Side-chain swaps in a minibinder against a Halobacillus thioredoxin family protein

The target is a thioredoxin family protein from Halobacillus.

Target sequence: MSEVILYVKDNCGLCEEVKDLLSLFEVQVVLVDIESDPALLEKYMLEIPVLKIGEEELDYRKIDYFELMKRLQ

Starting binder sequence: SSEERRLVAELARAGGRYVEMAARLAREPDAEPESFNELNTEFRDIVAEALSRISSPRLFQEAWNIHIAASRAIRRLKLLVLIRKAQ

Predicted starting complex, target first:
């Protein structure tokens, strides 16, 4: 089972949609709240949800079922 | 401030325009999925500029909500195009 990191924050409907999407795949999702760290907030505030798979990062614009199929199947 | 309120109002209108541009694009039979990413990026850059000028926590949150709502709408339109192309 693959492990992926999802950067999120509260009051983020896109983040909830991506969590739901990821539930269709056999992956362990590690959620990281960007509001817990000022450096994370600065880096990711306008990019979340950001999915990290290994060294690759996909932001909200890129994350969809087909892109995840390419990387997580 | 009234200036910050005007910025948020302008941002809401810009979000509506980008969602409408995405909706028009989605109706084209040869729409490219990458074009939706580009629309999201253009609007995201407008949001970034506006947020740099907003210090009111309430208005900052409102601008953030506008960003999320427009981004969700554009992403959903991209998904419709992706589904159409997969069929």
């Amino acid at each position: 089972m693959s492990e992926v990191i999802l950067y999120v924050k509260d009051n983020c409907g896109l983040c909830e949609e991506v969590k739901d999407l990821l539930s269709l795949f056999e992956v362990q999702v590690v959620l990281v709240d960007i509001e817990s760290d000022p450096a994370l907030l600065e880096k990711y505030m306008l990019e979340i949800p950001v999915l990290k798979i290994g060294e690759e990062e996909l932001d909200y614009r890129k994350i969809d079922y087909f892109e995840l199929m390419k990387r997580l199947q | 401030s009234s200036e910050e309120r005007r910025l948020v109002a302008e941002l809401a209108r810009a979000g509506g325009r980008y969602v409408e541009m995405a909706a028009r694009l989605a109706r084209e039979p040869d729409a490219e999925p990458e074009s939706f990413n580009e629309l999201n990026t253009e609007f995201r850059d407008i949001v970034a500029e506006a947020l740099s000028r907003i210090s009111s926590p309430r208005l900052f949150q409102e601008a953030w909500n506008i960003h999320i709502a427009a981004s969700r709408a554009i992403r959903r339109l991209k998904l419709l195009v992706l589904i159409r192309k997969a069929q």

Nothing here is measured in the laboratory: all structures and binding effects are computed predictions.

Step 1 makes the swap H67I in the starting binder, our first parent, meaning the best design so far. His67, in binder helix 3, rests against target Leu46. The swap produces a large loss in predicted binding. No reliable bound arrangement emerges, possibly because branched isoleucine cannot reproduce the fit of the flat, polar ring. The parent keeps His67.

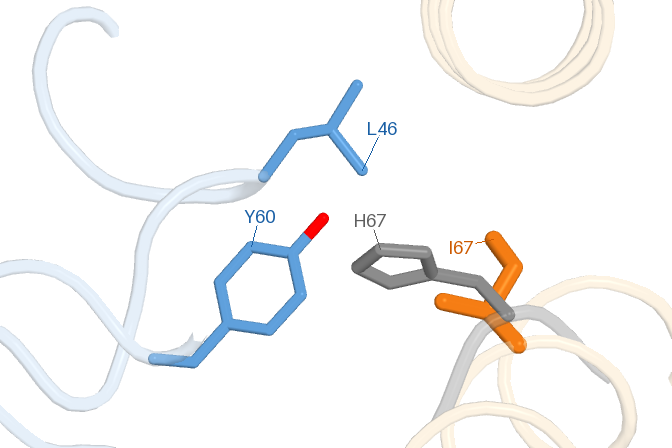
H67I overlaid on the parent's pose by target Leu46 and Tyr60, with the old side chain gray, the new one orange and target residues blue. The close-ups each come from a single predicted structure, whose polar contacts are dashed; the text counts only contacts that most of the models share.

Step 2 is R75H. Binder Arg75 forms a salt bridge with target Glu17 and a hydrogen bond to the backbone of target Ile63. In this variant, predicted recognition is far poorer than in the parent, and the binder's placement is uncertain. Histidine, shorter and mostly neutral, probably cannot span both partners, so Arg75 stays.

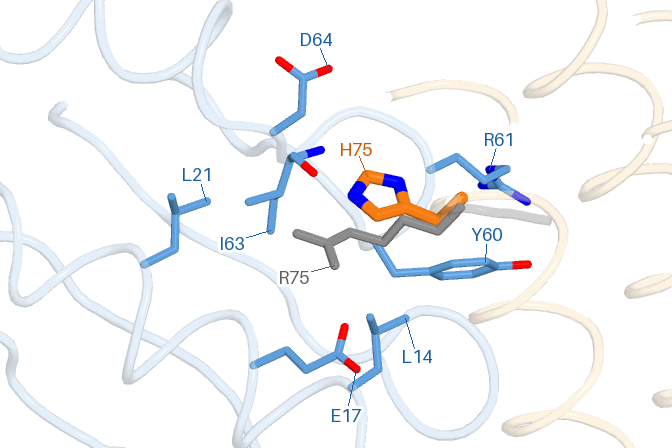
R75H among target residues including Glu17, Tyr60 and Ile63.

Step 3, T41S, changes a threonine in binder helix 2 that hydrogen-bonds to target Arg61. After the swap, the binder is expected to hold on far more loosely, and the complex cannot be modelled with confidence. Serine retains a hydroxyl, so the contacts do not explain the loss, though threonine's methyl may help orient that group. Thr41 remains.

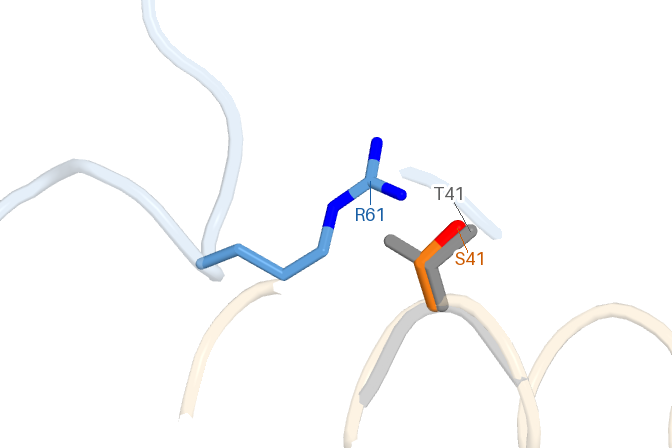
T41S overlaid on the parent's pose beside target Arg61.

Step 4 is H67Y/R72F. Binder His67 touches target Leu46, while binder Arg72 lies on target Gly13 and Leu14 and pairs with Glu17. Our model suggests that these swaps severely hinder recognition, leaving no trustworthy pose. Crowding by either new ring is plausible, but their effects cannot be separated. Neither is kept.

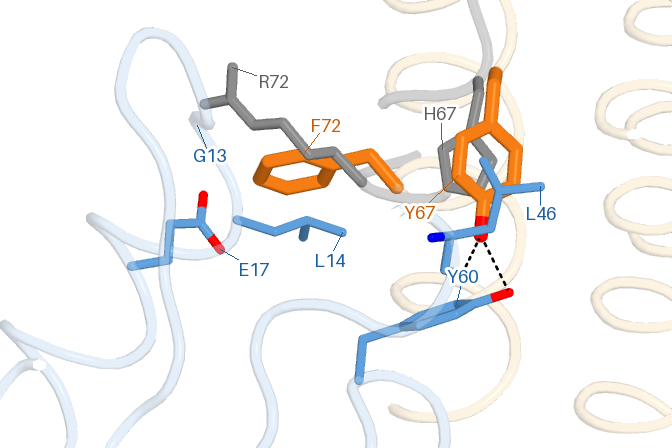
H67Y/R72F with target Gly13, Leu14, Glu17, Leu46 and Tyr60.

For step 5, consider I83Y, at a binder isoleucine that only grazes target Phe66. Relative to the parent, predicted affinity is lowered. Tyr83 finds no lasting partner, although binder Arg72 now also packs against target Glu17. The larger ring seems to add nothing useful at this edge of the interface, and Ile83 stays.

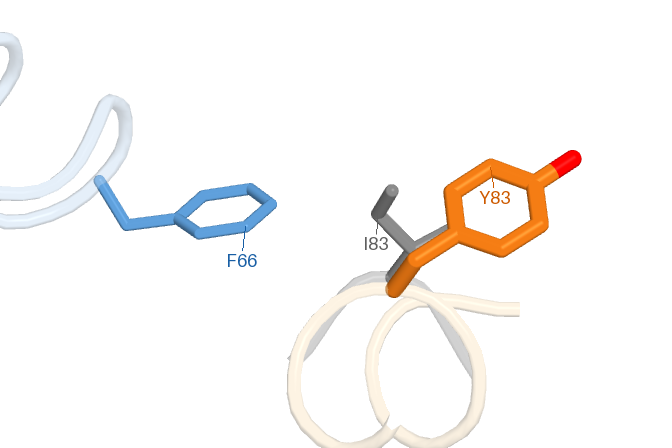
I83Y beside target Phe66.

Step 6 is R44Y/K78F. Binder Arg44 leans on target Leu46 and pairs with Glu47; binder Lys78 pairs with target Asp64 and hydrogen-bonds to the backbone of Arg61. Introduced into the parent, the swaps produce a large loss in computed binding, with no dependable pose. Removing two salt bridges at once is a likely cause, though each swap's share is unknown. Both are dropped.

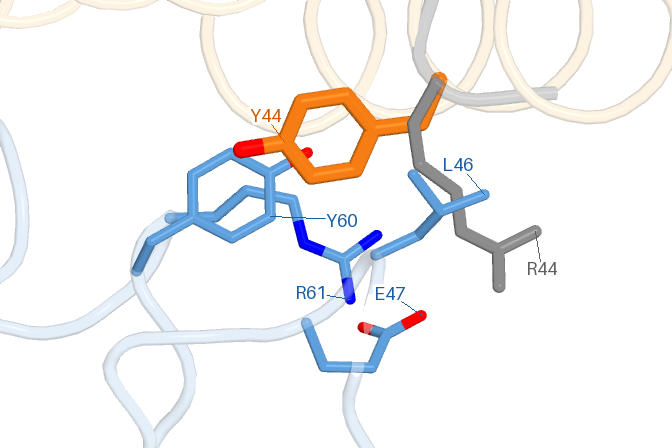
R44Y overlaid on the parent's pose near target Leu46, Glu47, Tyr60 and Arg61.

Step 7, L59R, replaces a binder leucine that has no stable contact with the target. In this variant, modelled recognition is far poorer, and the binding arrangement is unresolved. Interface contacts offer no explanation; the new charge may disturb the binder's own helical packing. The parent is unchanged.

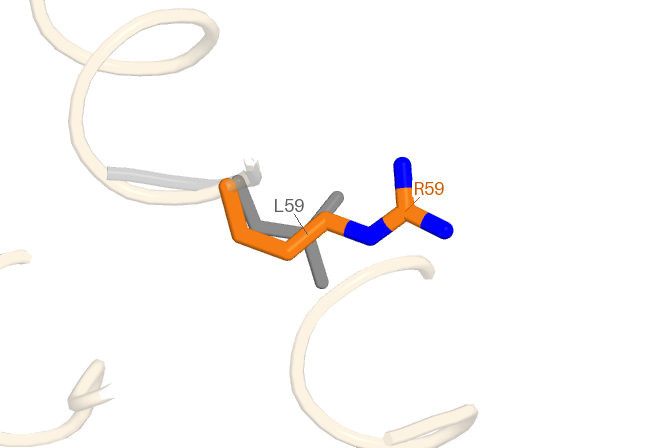
L59R overlaid on the parent's pose, with no target residue near enough to draw.

Step 8 is N37D, at a binder asparagine lying against target Arg61. After the swap, the binder is predicted to hold on more loosely than the parent. Asp37 trades that contact for a salt bridge with target Lys62. A new charge pair need not help, perhaps because it fails to repay the cost of shedding water. Asn37 is retained.

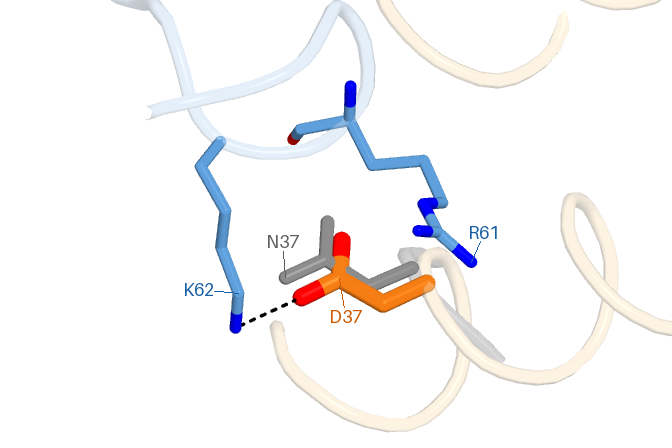
N37D with target Arg61 and Lys62.

Step 9 is I68L/R72N. Binder Ile68 brushes target Cys12, Gly13 and Leu14, and binder Arg72 covers the latter two while pairing with target Glu17. Our model suggests that the combination greatly hinders recognition, and it yields no convincing complex. Altered branching at 68, a short polar group at 72, or both may spoil the fit. Neither goes forward.

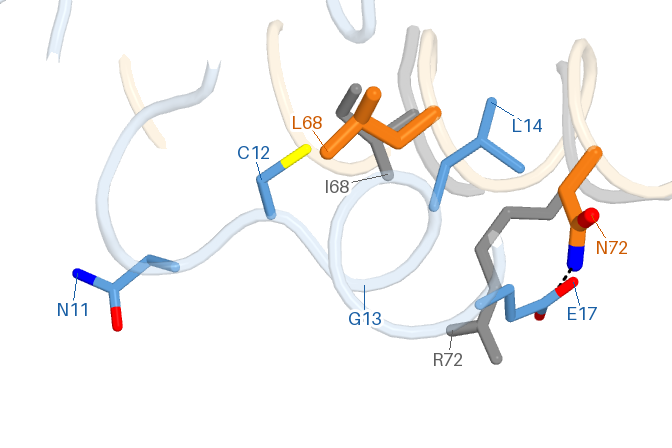
I68L/R72N with target Asn11, Cys12, Gly13, Leu14 and Glu17.

For step 10, consider R44I/A48E. Binder Arg44 contacts target Leu46 and Glu47, while binder Ala48 just reaches that leucine. Predicted affinity is sharply lowered relative to the parent, and no pose is well supported. Removing a positive charge and adding a negative one may be unfavorable near target Glu47, but neither swap is tested alone. The parent stands.

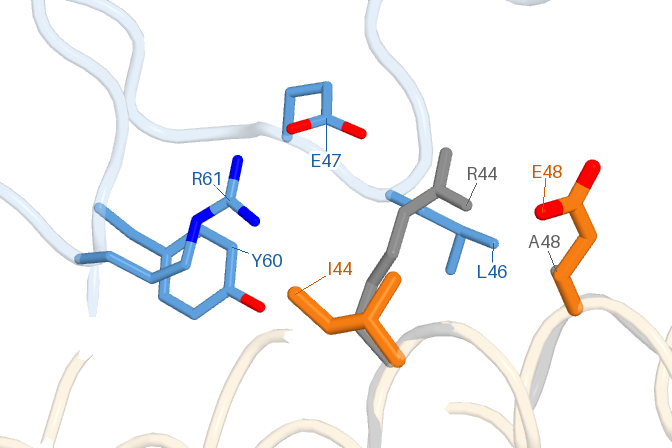
R44I/A48E overlaid on the parent's pose near target Leu46, Glu47, Tyr60 and Arg61.

Step 11, R72M, replaces the binder arginine that lies over target Gly13 and Leu14 and forms a salt bridge with Glu17. Introduced into the parent, it produces a large gain in predicted binding. Met72 packs against all three residues, and binder Asn65 gains a hydrogen bond to target Asn11. A flexible, nonpolar chain probably suits the glycine and leucine surface better than a charged one, and binder Arg75 is still there to pair with the glutamate. This variant becomes the parent.

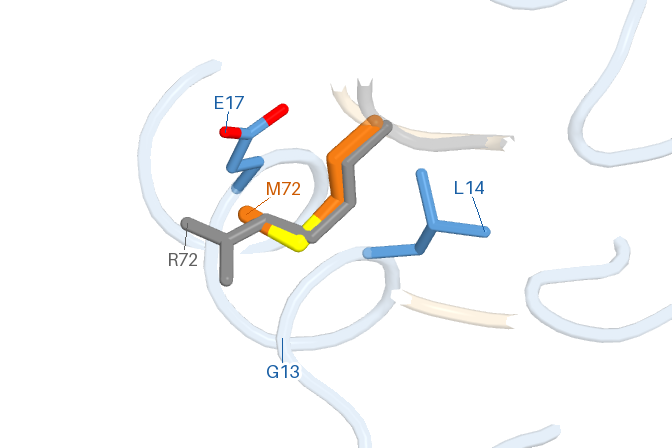
R72M with target Gly13, Leu14 and Glu17.

Step 12, M72S, shortens the binder side chain now covering target Gly13, Leu14 and Glu17. In this variant, predicted recognition is poorer than in the new parent. Ser72 still touches target Leu14 and hydrogen-bonds to Glu17, but loses Gly13. Covering this patch appears to matter more than making a polar bond to it, so Met72 stays.

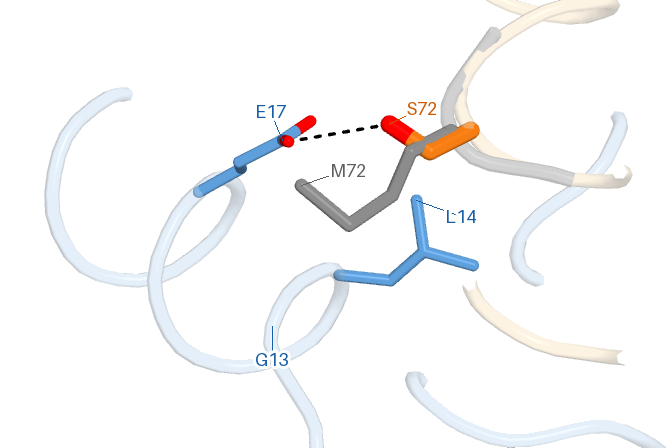
M72S with target Gly13, Leu14 and Glu17.

Step 13, H67A, removes the binder ring that meets target Leu46. After the swap, the binder is expected to grip far more loosely, and it cannot be placed reliably. With isoleucine also faring badly, as does tyrosine in a double swap, the site seems to favor histidine's particular shape and polarity. His67 is kept.

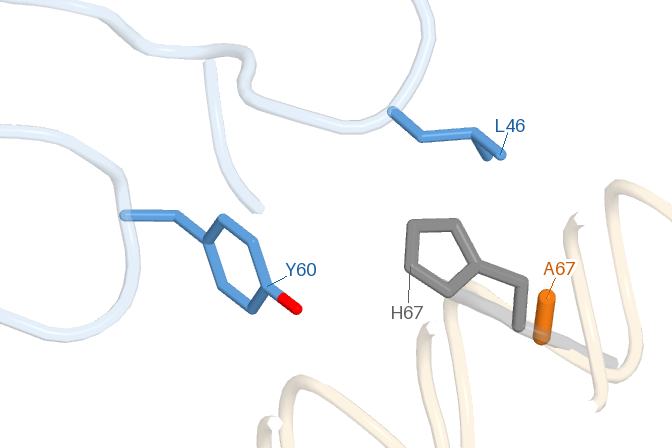
H67A overlaid on the parent's pose by target Leu46 and Tyr60.

Step 14 is S71I, at a binder serine that sits against target Leu14 and Tyr60 in this parent. Our model suggests that the swap strongly hinders recognition. Ile71 touches the same pair, while binder Arg75 gains contact with target Leu14, and binder Leu79 with target Asp64. However, binder Leu82 loses target Asp64, and binder Ala86 loses target Phe66. The extra bulk may shift helix 3 and loosen its far end. Ser71 remains.

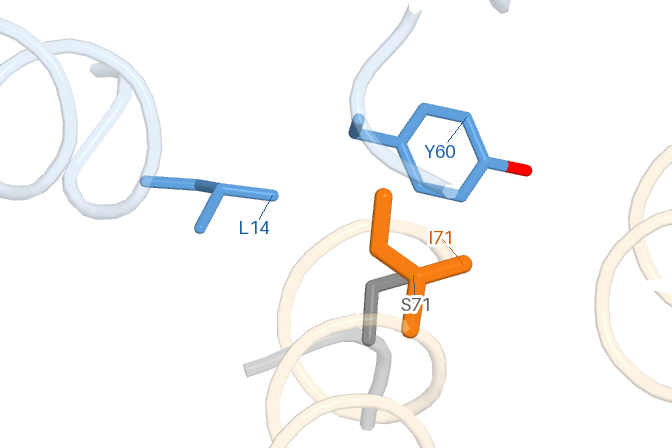
S71I with target Leu14 and Tyr60.

For step 15, consider N40M/L79R. Binder Asn40 rests on target Tyr60 and Arg61, and binder Leu79 skims target Phe66. Relative to the parent, predicted affinity is raised. Met40 keeps the same partners, while Arg79 has no persistent one. Binder Arg75 gains packing against target Tyr60, but binder Arg76 loses its salt bridge to target Glu17, and binder Ile83 its contact with target Phe66. Methionine may cover the tyrosine ring better, although the gain cannot be assigned to either swap. Both enter the parent.

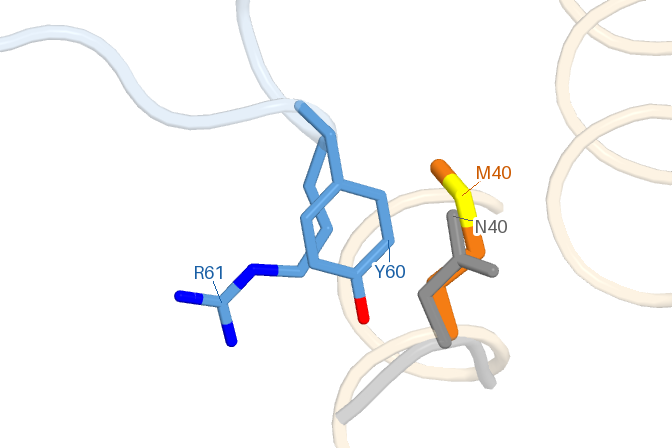
N40M with target Tyr60 and Arg61.

Step 16 is M40Q/W64Q. Binder Met40 lies on target Tyr60 and Arg61. Binder Trp64 contacts target Lys9, Cys12, Met45, Leu46 and Ile48 and hydrogen-bonds to the backbone of Asn11. Together the swaps produce a loss in computed binding. Gln40 keeps its neighbors, but Gln64 only grazes target Lys9 and Met45. Binder Asn65 loses its bond to target Asn11, and binder Arg75 its packing against target Tyr60. Binder His67 now hydrogen-bonds to that tyrosine, and binder Arg44 packs against target Glu47. Losing the broad indole ring is a plausible cause, though position 40 may contribute. Neither swap is kept.

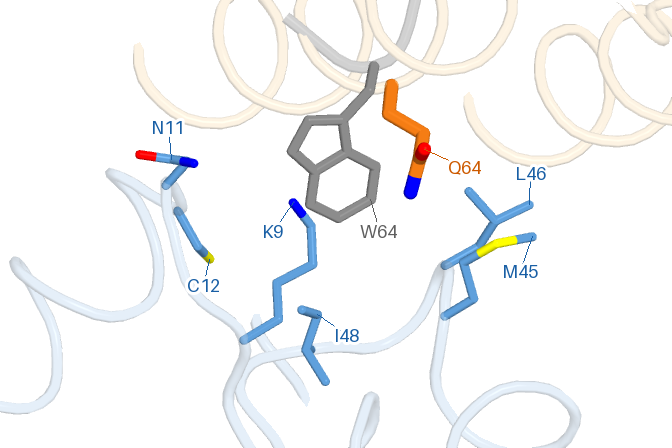
W64Q with target Lys9, Asn11, Cys12, Met45, Leu46 and Ile48.

The best design overall carries N40M/R72M/L79R and is predicted to bind far better than the start, with a confidently modelled interface.

Final binder sequence: SSEERRLVAELARAGGRYVEMAARLAREPDAEPESFNELMTEFRDIVAEALSRISSPRLFQEAWNIHIAASMAIRRLKRLVLIRKAQ

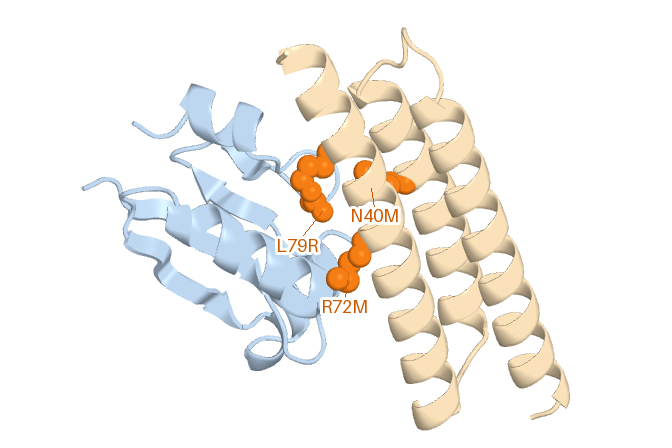
The whole final complex, with the target pale blue, the binder pale orange and side chains that differ from the start as orange spheres.

Against this target, the predictions favor nonpolar coverage supported by well-placed charges. At binder position 72 they prefer a long, flexible, nonpolar chain over target Gly13 and Leu14. They also favor histidine at 67 against target Leu46, a small residue at 71, and Asn37 and Thr41 beside target Arg61. Binder Arg75 supplies the reach and charge to link target Glu17 with the backbone of the Tyr60 to Ile63 loop.

With less certainty, because the evidence comes from paired swaps, they favor a large aromatic at binder position 64, Met40 together with Arg79, and positive residues at 44 and 78 facing target Glu47 and Asp64. They disfavor added bulk at binder positions 71 and 83, a charge replacing Leu59, and giving up close packing merely to add a hydrogen bond or salt bridge.